Target, an Hpt domain-containing protein from an uncultured Eubacterium species: MQIKEFYGVIGSDYQKVFARLCSNAIITKFVKAFLQDESYCNFISEYKKGNLEDAFRAVHMFKGLCLNLGFENLSQSSIEITKALRGGKNDVTPQMIEKLTKDYNFVVENIKNIDD

Starting binder, a nanobody, numbered sequentially along its chain: QVQLQESGGGLVAAGGSLRLSCAASGNISGILLMGWYRQAPGKERELVASIFNYDDLDYADSVKGRFTISRDNAKNTVYLAMASLKPEDTAVYYCAAASLERSDDEDDYYELRMYWGQGTQVTVSS

Predicted structure:
Amino acid sequence: MQIKEFYGVIGSDYQKVFARLCSNAIITKFVKAFLQDESYCNFISEYKKGNLEDAFRAVHMFKGLCLNLGFENLSQSSIEITKALRGGKNDVTPQMIEKLTKDYNFVVENIKNIDD
Amino acid sequence: QVQLQESGGGLVAAGGSLRLSCAASGNISGILLMGWYRQAPGKERELVASIFNYDDLDYADSVKGRFTISRDNAKNTVYLAMASLKPEDTAVYYCAAASLERSDDEDDYYELRMYWGQGTQVTVSS
Repeated sequence: MQIKEFYGVIGSDYQKVFARLCSNAIITKFVKAFLQDESYCNFISEYKKGNLEDAFRAVHMFKGLCLNLGFENLSQSSIEITKALRGGKNDVTPQMIEKLTKDYNFVVENIKNIDD
Repeated sequence: QVQLQESGGGLVAAGGSLRLSCAASGNISGILLMGWYRQAPGKERELVASIFNYDDLDYADSVKGRFTISRDNAKNTVYLAMASLKPEDTAVYYCAAASLERSDDEDDYYELRMYWGQGTQVTVSS
């Protein structure tokens, strides 16, 4: 599928992203580079270890990446967790982790369907 | 807050060579990608070559083996060495940069923005 169709599939506003980046080729480059991002896995790992400061830094970085790429549902999932960890608190629930992971996997699987 | 200054375009015979330069200035610390796009008359702007994170190179299939992108990090300058030029390479060539800029909005994150040069004409005569 083409990059515009990809955004439609993940329920995100393609036109908002295009207004910032002004090129399908650049958007596609950054979207495909998302598959190499480690911040999601780092968040999961640090959170499971109880390293909440490192978990916060990882999910805050991940949120920024999702916002830049216009992944609207995944941005919302990561914003909720970022807020739940900000300032040293831990208001994260298992349901929030499950939602983040579901939203992440959905984006990753659909990136694999973008034409070269 | 990023300014791009291009140079090196012109008229060249088929089979000839040109070297384009693009110097970045202003708030350059957030630049993640620099590259070259081109737009031929009646066609859409297309990626020619790019450098992501200083060492991840990408080329359009139509220019592989003929064009080389490089970067001088000390000068924040990207180059496009064009060899074996063909009439179909005739286009306006644009320098581009993707830069992270601090958001004025919620959650104090950096926003990715695209900057373009003014363009330089490359004309390849048969």

The site is mostly helical. Target L21, I26, F30 and L67 offer hydrophobic surface, while R20, K29, H60, K63, N68 and R86 supply charged or polar groups. The nanobody meets it with all three CDRs and some framework. Every structure and binding outcome here is a prediction, with no affinity measurements behind it.

The first design, D56Y+D58G+D108S+Y109D, is predicted to diminish binding. In the start, binder D56 in CDR2 forms a salt bridge with target K29, Y109 in CDR3 lies against target G64 and L67, and D58 and D108 only graze the site. The variant cannot be placed reliably, but losing both a charge pair and an aromatic ring is a plausible cause.

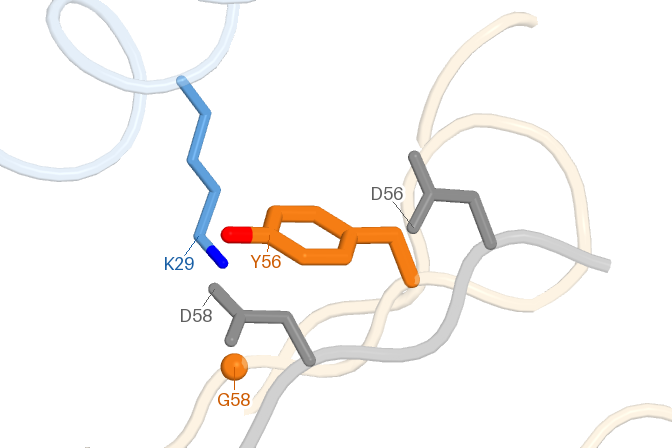
D56Y and D58G near target K29, with old side chains in gray, new ones in orange and target residues in blue. Throughout, dashed lines are the polar contacts of just the one model drawn; some don't hold up in repeat predictions, and the text doesn't count them.

With F52Y alone, predicted binding is unchanged. Either CDR2 ring rests on target K29 and F30, so the hydroxyl seems to add little, even though framework L47 and W116 pick up contacts.

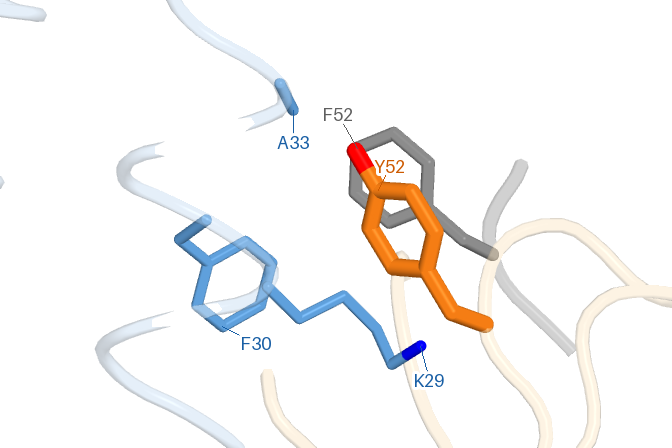
F52Y with target K29, F30 and A33.

S50D+D108K+Y109W+R113N leaves computed binding about level. Binder D50 gains a salt bridge to target K29 as D56 loses its own. W109 shifts to target R57 and H60, hydrogen-bonding to the histidine, while K108 reaches L67 but brings positive charge near R20. Position 113 stays off the target. Gains and costs may cancel.

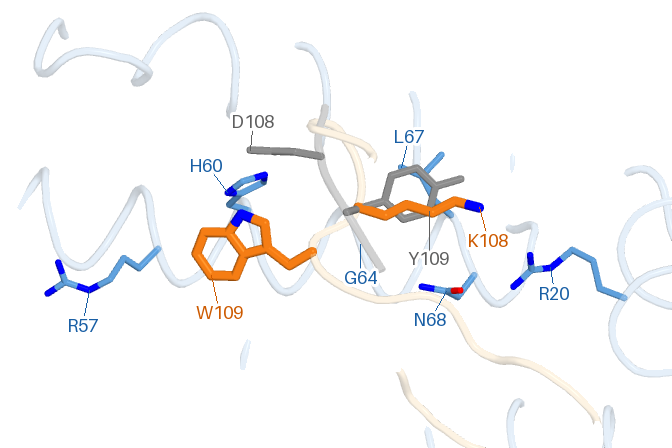
Y109W and D108K amid target R20, R57, H60 and L67.

Predicted affinity also holds steady for L32A+L100I+Y109N+Y110F. Binder N109 trades the tyrosine's hydrophobic contacts for a hydrogen bond to target K63, A32 in CDR1 settles against F30, and I100 loses a faint touch on N68. F110 keeps its bond to target N68, which runs through the binder's backbone and needs no hydroxyl.

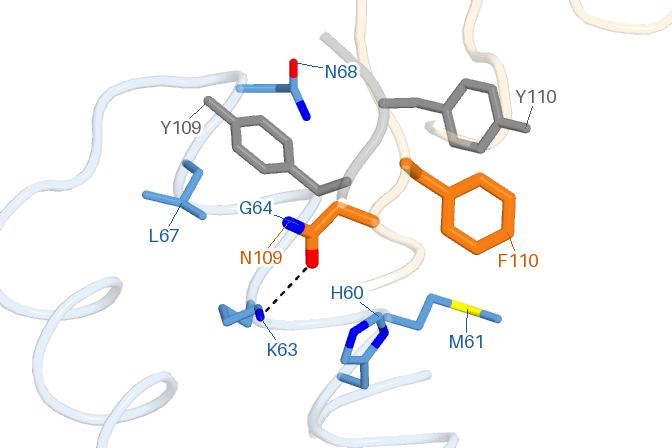
Y109N and Y110F near target K63, G64, L67 and N68.

F52Y+D55G+A98I+M114A makes no clear difference to predicted binding. In CDR3, I98 adds target L21 to the alanine's contact with F30, but A114 gives up the methionine's close fit against L21 and I26. Binder Y52 retains only K29, and position 55 stays clear. Bulk added in one place may offset bulk removed in another.

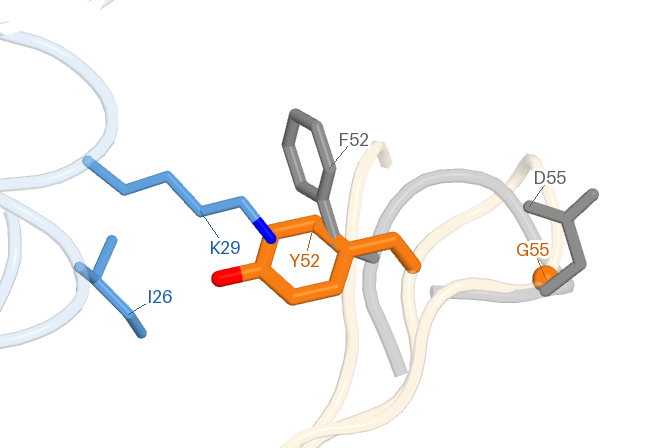
F52Y and D55G with target I26 and K29, the old binder laid onto the new pose.

A98I by itself is predicted to boost binding and becomes the running best. Alanine reached only target F30, whereas isoleucine spans I26 and F30, probably filling the hydrophobic patch better. Framework Y37 gains a hydrogen bond to the backbone of target L21 and a contact with C22, and L47 meets S23, although binder L112 lets go of L21.

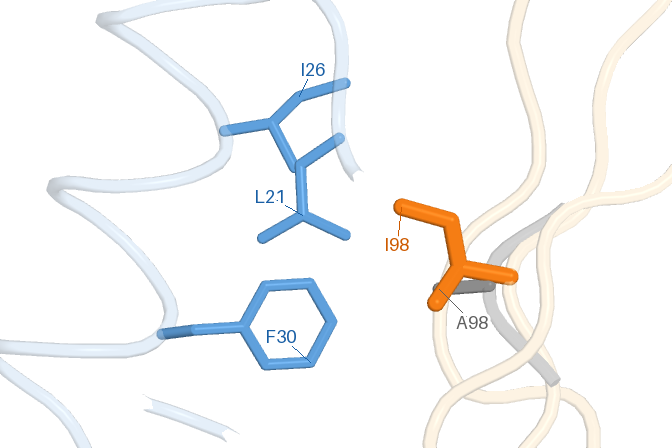
A98I beside target L21, I26 and F30.

Computed binding goes down with D58A+L100F. Binder position 58 loses its marginal contact with target K29, and position 100 moves from brushing N68 to lying against L65. The contacts do not explain the drop well, though a lost negative charge near K29 could contribute.

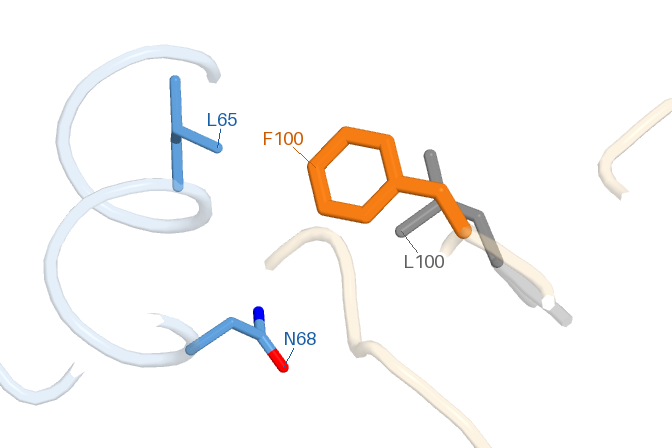
L100F near target L65 and N68.

For D108P+Y110E, predicted binding is stronger, and both substitutions join the running best. Binder D108 only skimmed target H60, but P108 hydrogen-bonds to it through the backbone. E110 preserves the backbone bond to N68. Proline may steady CDR3 and glutamate may suit the basic surroundings, enough to outweigh the lost contacts of binder L32 with target F30 and binder L47 with target S23.

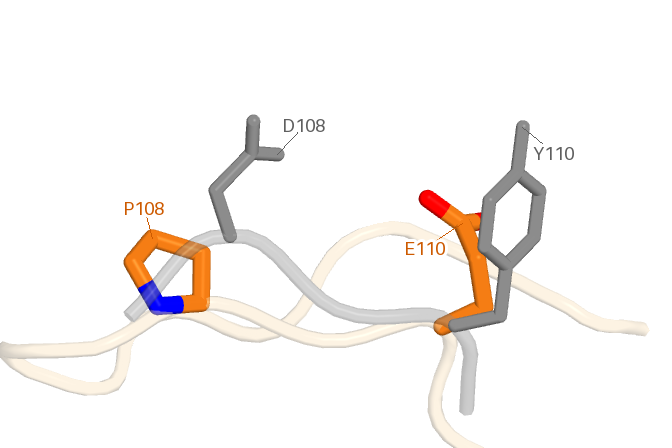
Y110E and D108P, with no target residue close enough to be drawn.

Predicted affinity is far lower with D56I+L100I+Y109F+L112Q, and no trustworthy pose emerges. Isoleucine cannot form binder D56's salt bridge to target K29, and glutamine puts a polar group where L112 lay against F30 and N68. These look costlier than the conservative changes at 100 and 109, though none is isolated.

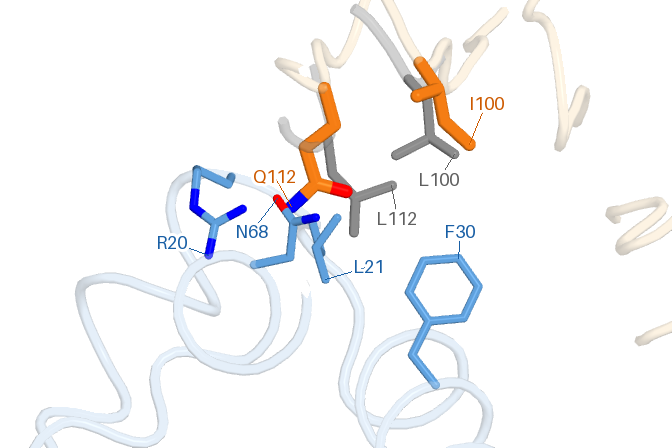
L112Q and L100I with target R20, L21, F30 and N68, the variant laid onto the earlier design's pose.

L33S+F52W sharply reduces predicted binding. Binder W52 still covers target K29 and F30, but the small, polar S33 loses the leucine's contact with I26, and framework Y37 releases L21 and C22. A gap in the hydrophobic patch is a likely cause, although the bulkier tryptophan may share the blame.

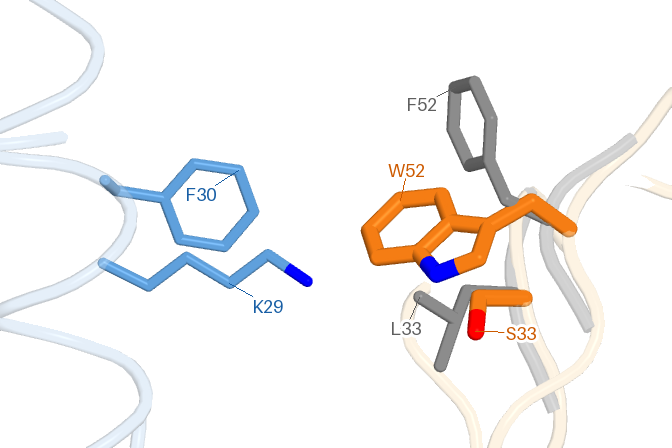
F52W and L33S by target K29 and F30, the old binder laid onto the new pose.

Next comes P108Q, and computed binding goes down. The backbone bond to target H60 fades to a glancing contact, and binder D107 loses its own bond to H60. Binder I98 and M114 also slip off target I26 and L21, respectively. Such spreading losses suggest that proline's rigid ring organizes the loop.

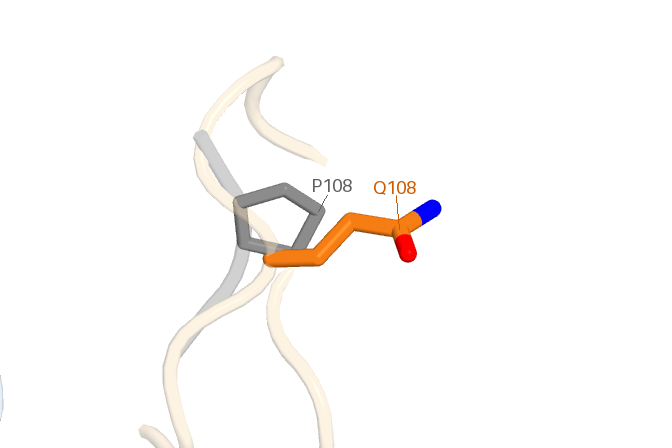
P108Q, with no target residue near enough to show.

Tried again on the running best, F52Y leaves predicted binding unchanged. As before, both rings sit against target K29 and F30.

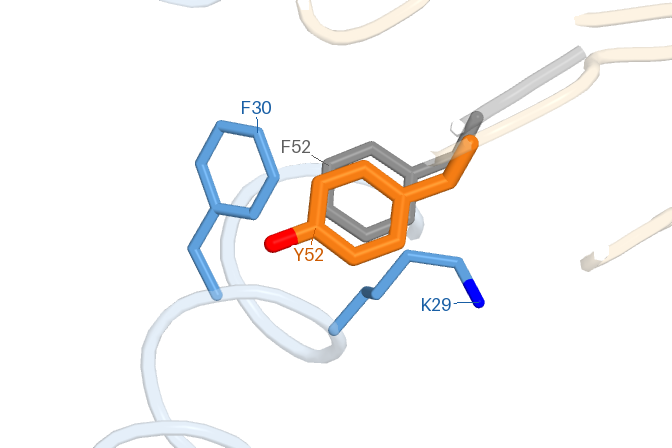
F52Y against target K29 and F30.

With F52Y+N53R+Y54D+E106D, predicted binding is improved, and the set is carried into the running best. Binder Y52 keeps target K29 but leaves F30, while positions 53, 54 and 106 make no lasting contact before or after. The effect may be indirect: binder L33 gains target F30, L47 regains S23 and M114 reaches C22, although I98 loses F30. No single substitution can be credited.

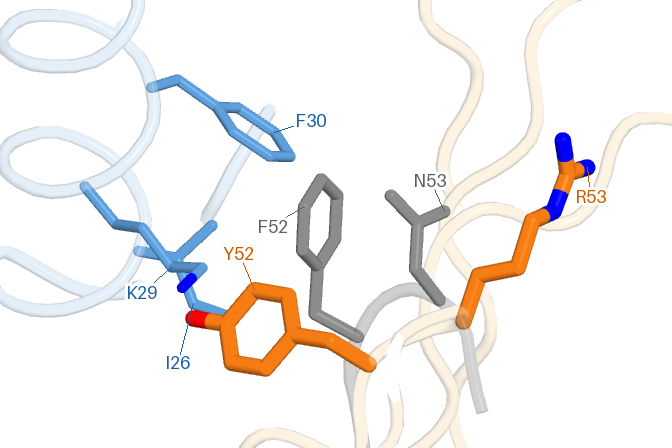
F52Y and N53R near target I26, K29 and F30.

D55G has no appreciable effect on computed binding. Neither side of the swap holds the target at this CDR2 position. Binder D54 gains a salt bridge to target K29 and I98 returns to F30, yet neither brings a net benefit.

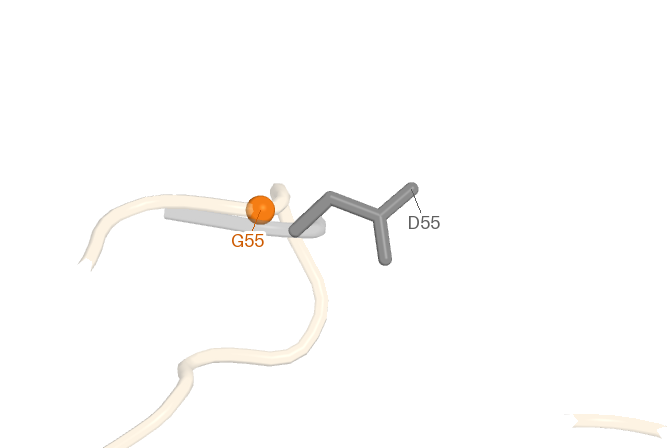
D55G, with no target residue within drawing range.

Predicted binding is much weaker for L33F+Y52R+Y109L+L112F. Binder F33 keeps target I26 but loses F30, and L109 moves from G64 and L67 to H60 and K63. R52 scarcely reaches target K29, whose charge may repel it. F112 adds target L21 and L69 to the leucine's contacts, but the wider reach does not rescue the design.

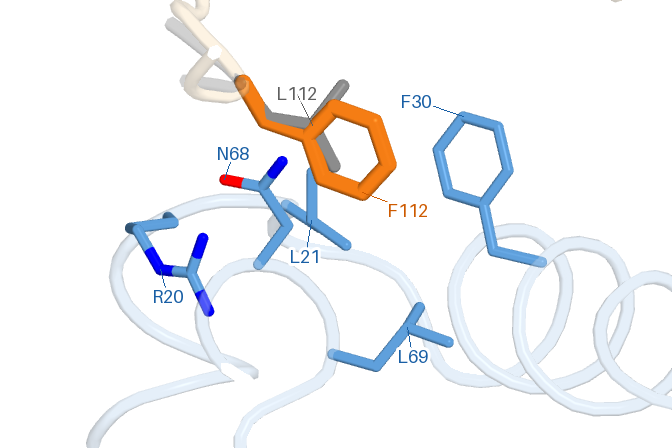
L112F among target R20, L21, F30, N68 and L69.

D58T+Y109F+E110I+L112F likewise sends computed binding far down. Binder position 58 still grazes target A25, F109 keeps G64 and L67, I110 keeps the backbone bond to N68, and F112 adds L21. The contacts do not explain the fall. Crowding by F112, common to this design and the previous one, or loss of E110's charge may be responsible.

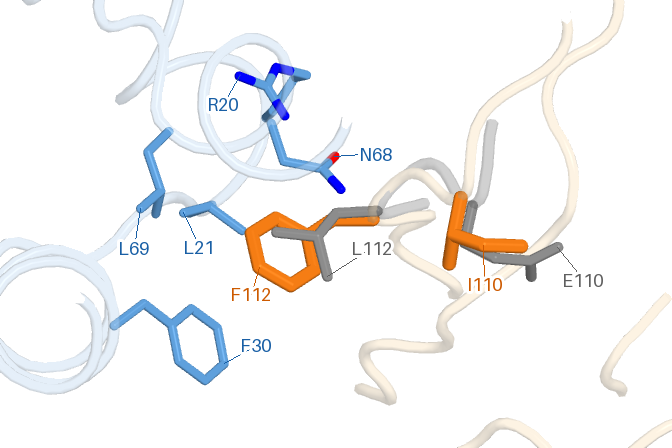
L112F and E110I with target R20, L21, F30, N68 and L69.

The best design overall carries F52Y+N53R+Y54D+A98I+E106D+D108P+Y110E, with a confidently modelled interface and predicted binding far stronger than the start's: QVQLQESGGGLVAAGGSLRLSCAASGNISGILLMGWYRQAPGKERELVASIYRDDDLDYADSVKGRFTISRDNAKNTVYLAMASLKPEDTAVYYCAAISLERSDDDDPYEELRMYWGQGTQVTVSS

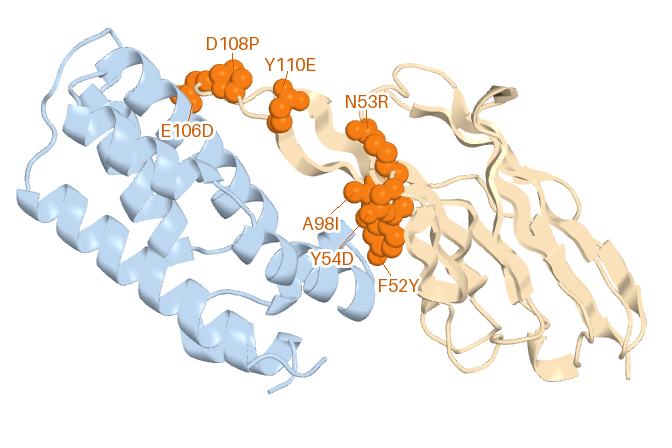
The final complex, target in pale blue and binder in pale orange, with side chains that differ from the start as orange spheres.

Against this target, the predictions favor a snug aliphatic cover for L21, I26 and F30, built from binder L33, I98, L112 and M114, with isoleucine preferred to alanine at 98. Framework Y37, L47 and W116 extend that cover around target C22 and S23. The basic residues call for acidic partners: binder D56 for target K29, and D107 for K63 and R86. Phenylalanine or tyrosine serves at binder position 52. In CDR3, proline at 108 supports bonding to target H60, the backbones of E110 and L112 engage N68, and Y109 covers G64 and L67, though designs with tryptophan or asparagine there hold level.

The predictions disfavor trading P108 for glutamine. With less certainty, since these substitutions came in groups, they also argue against removing the acid at 56, placing arginine at 52, and putting polar residues or phenylalanine at 33 or 112.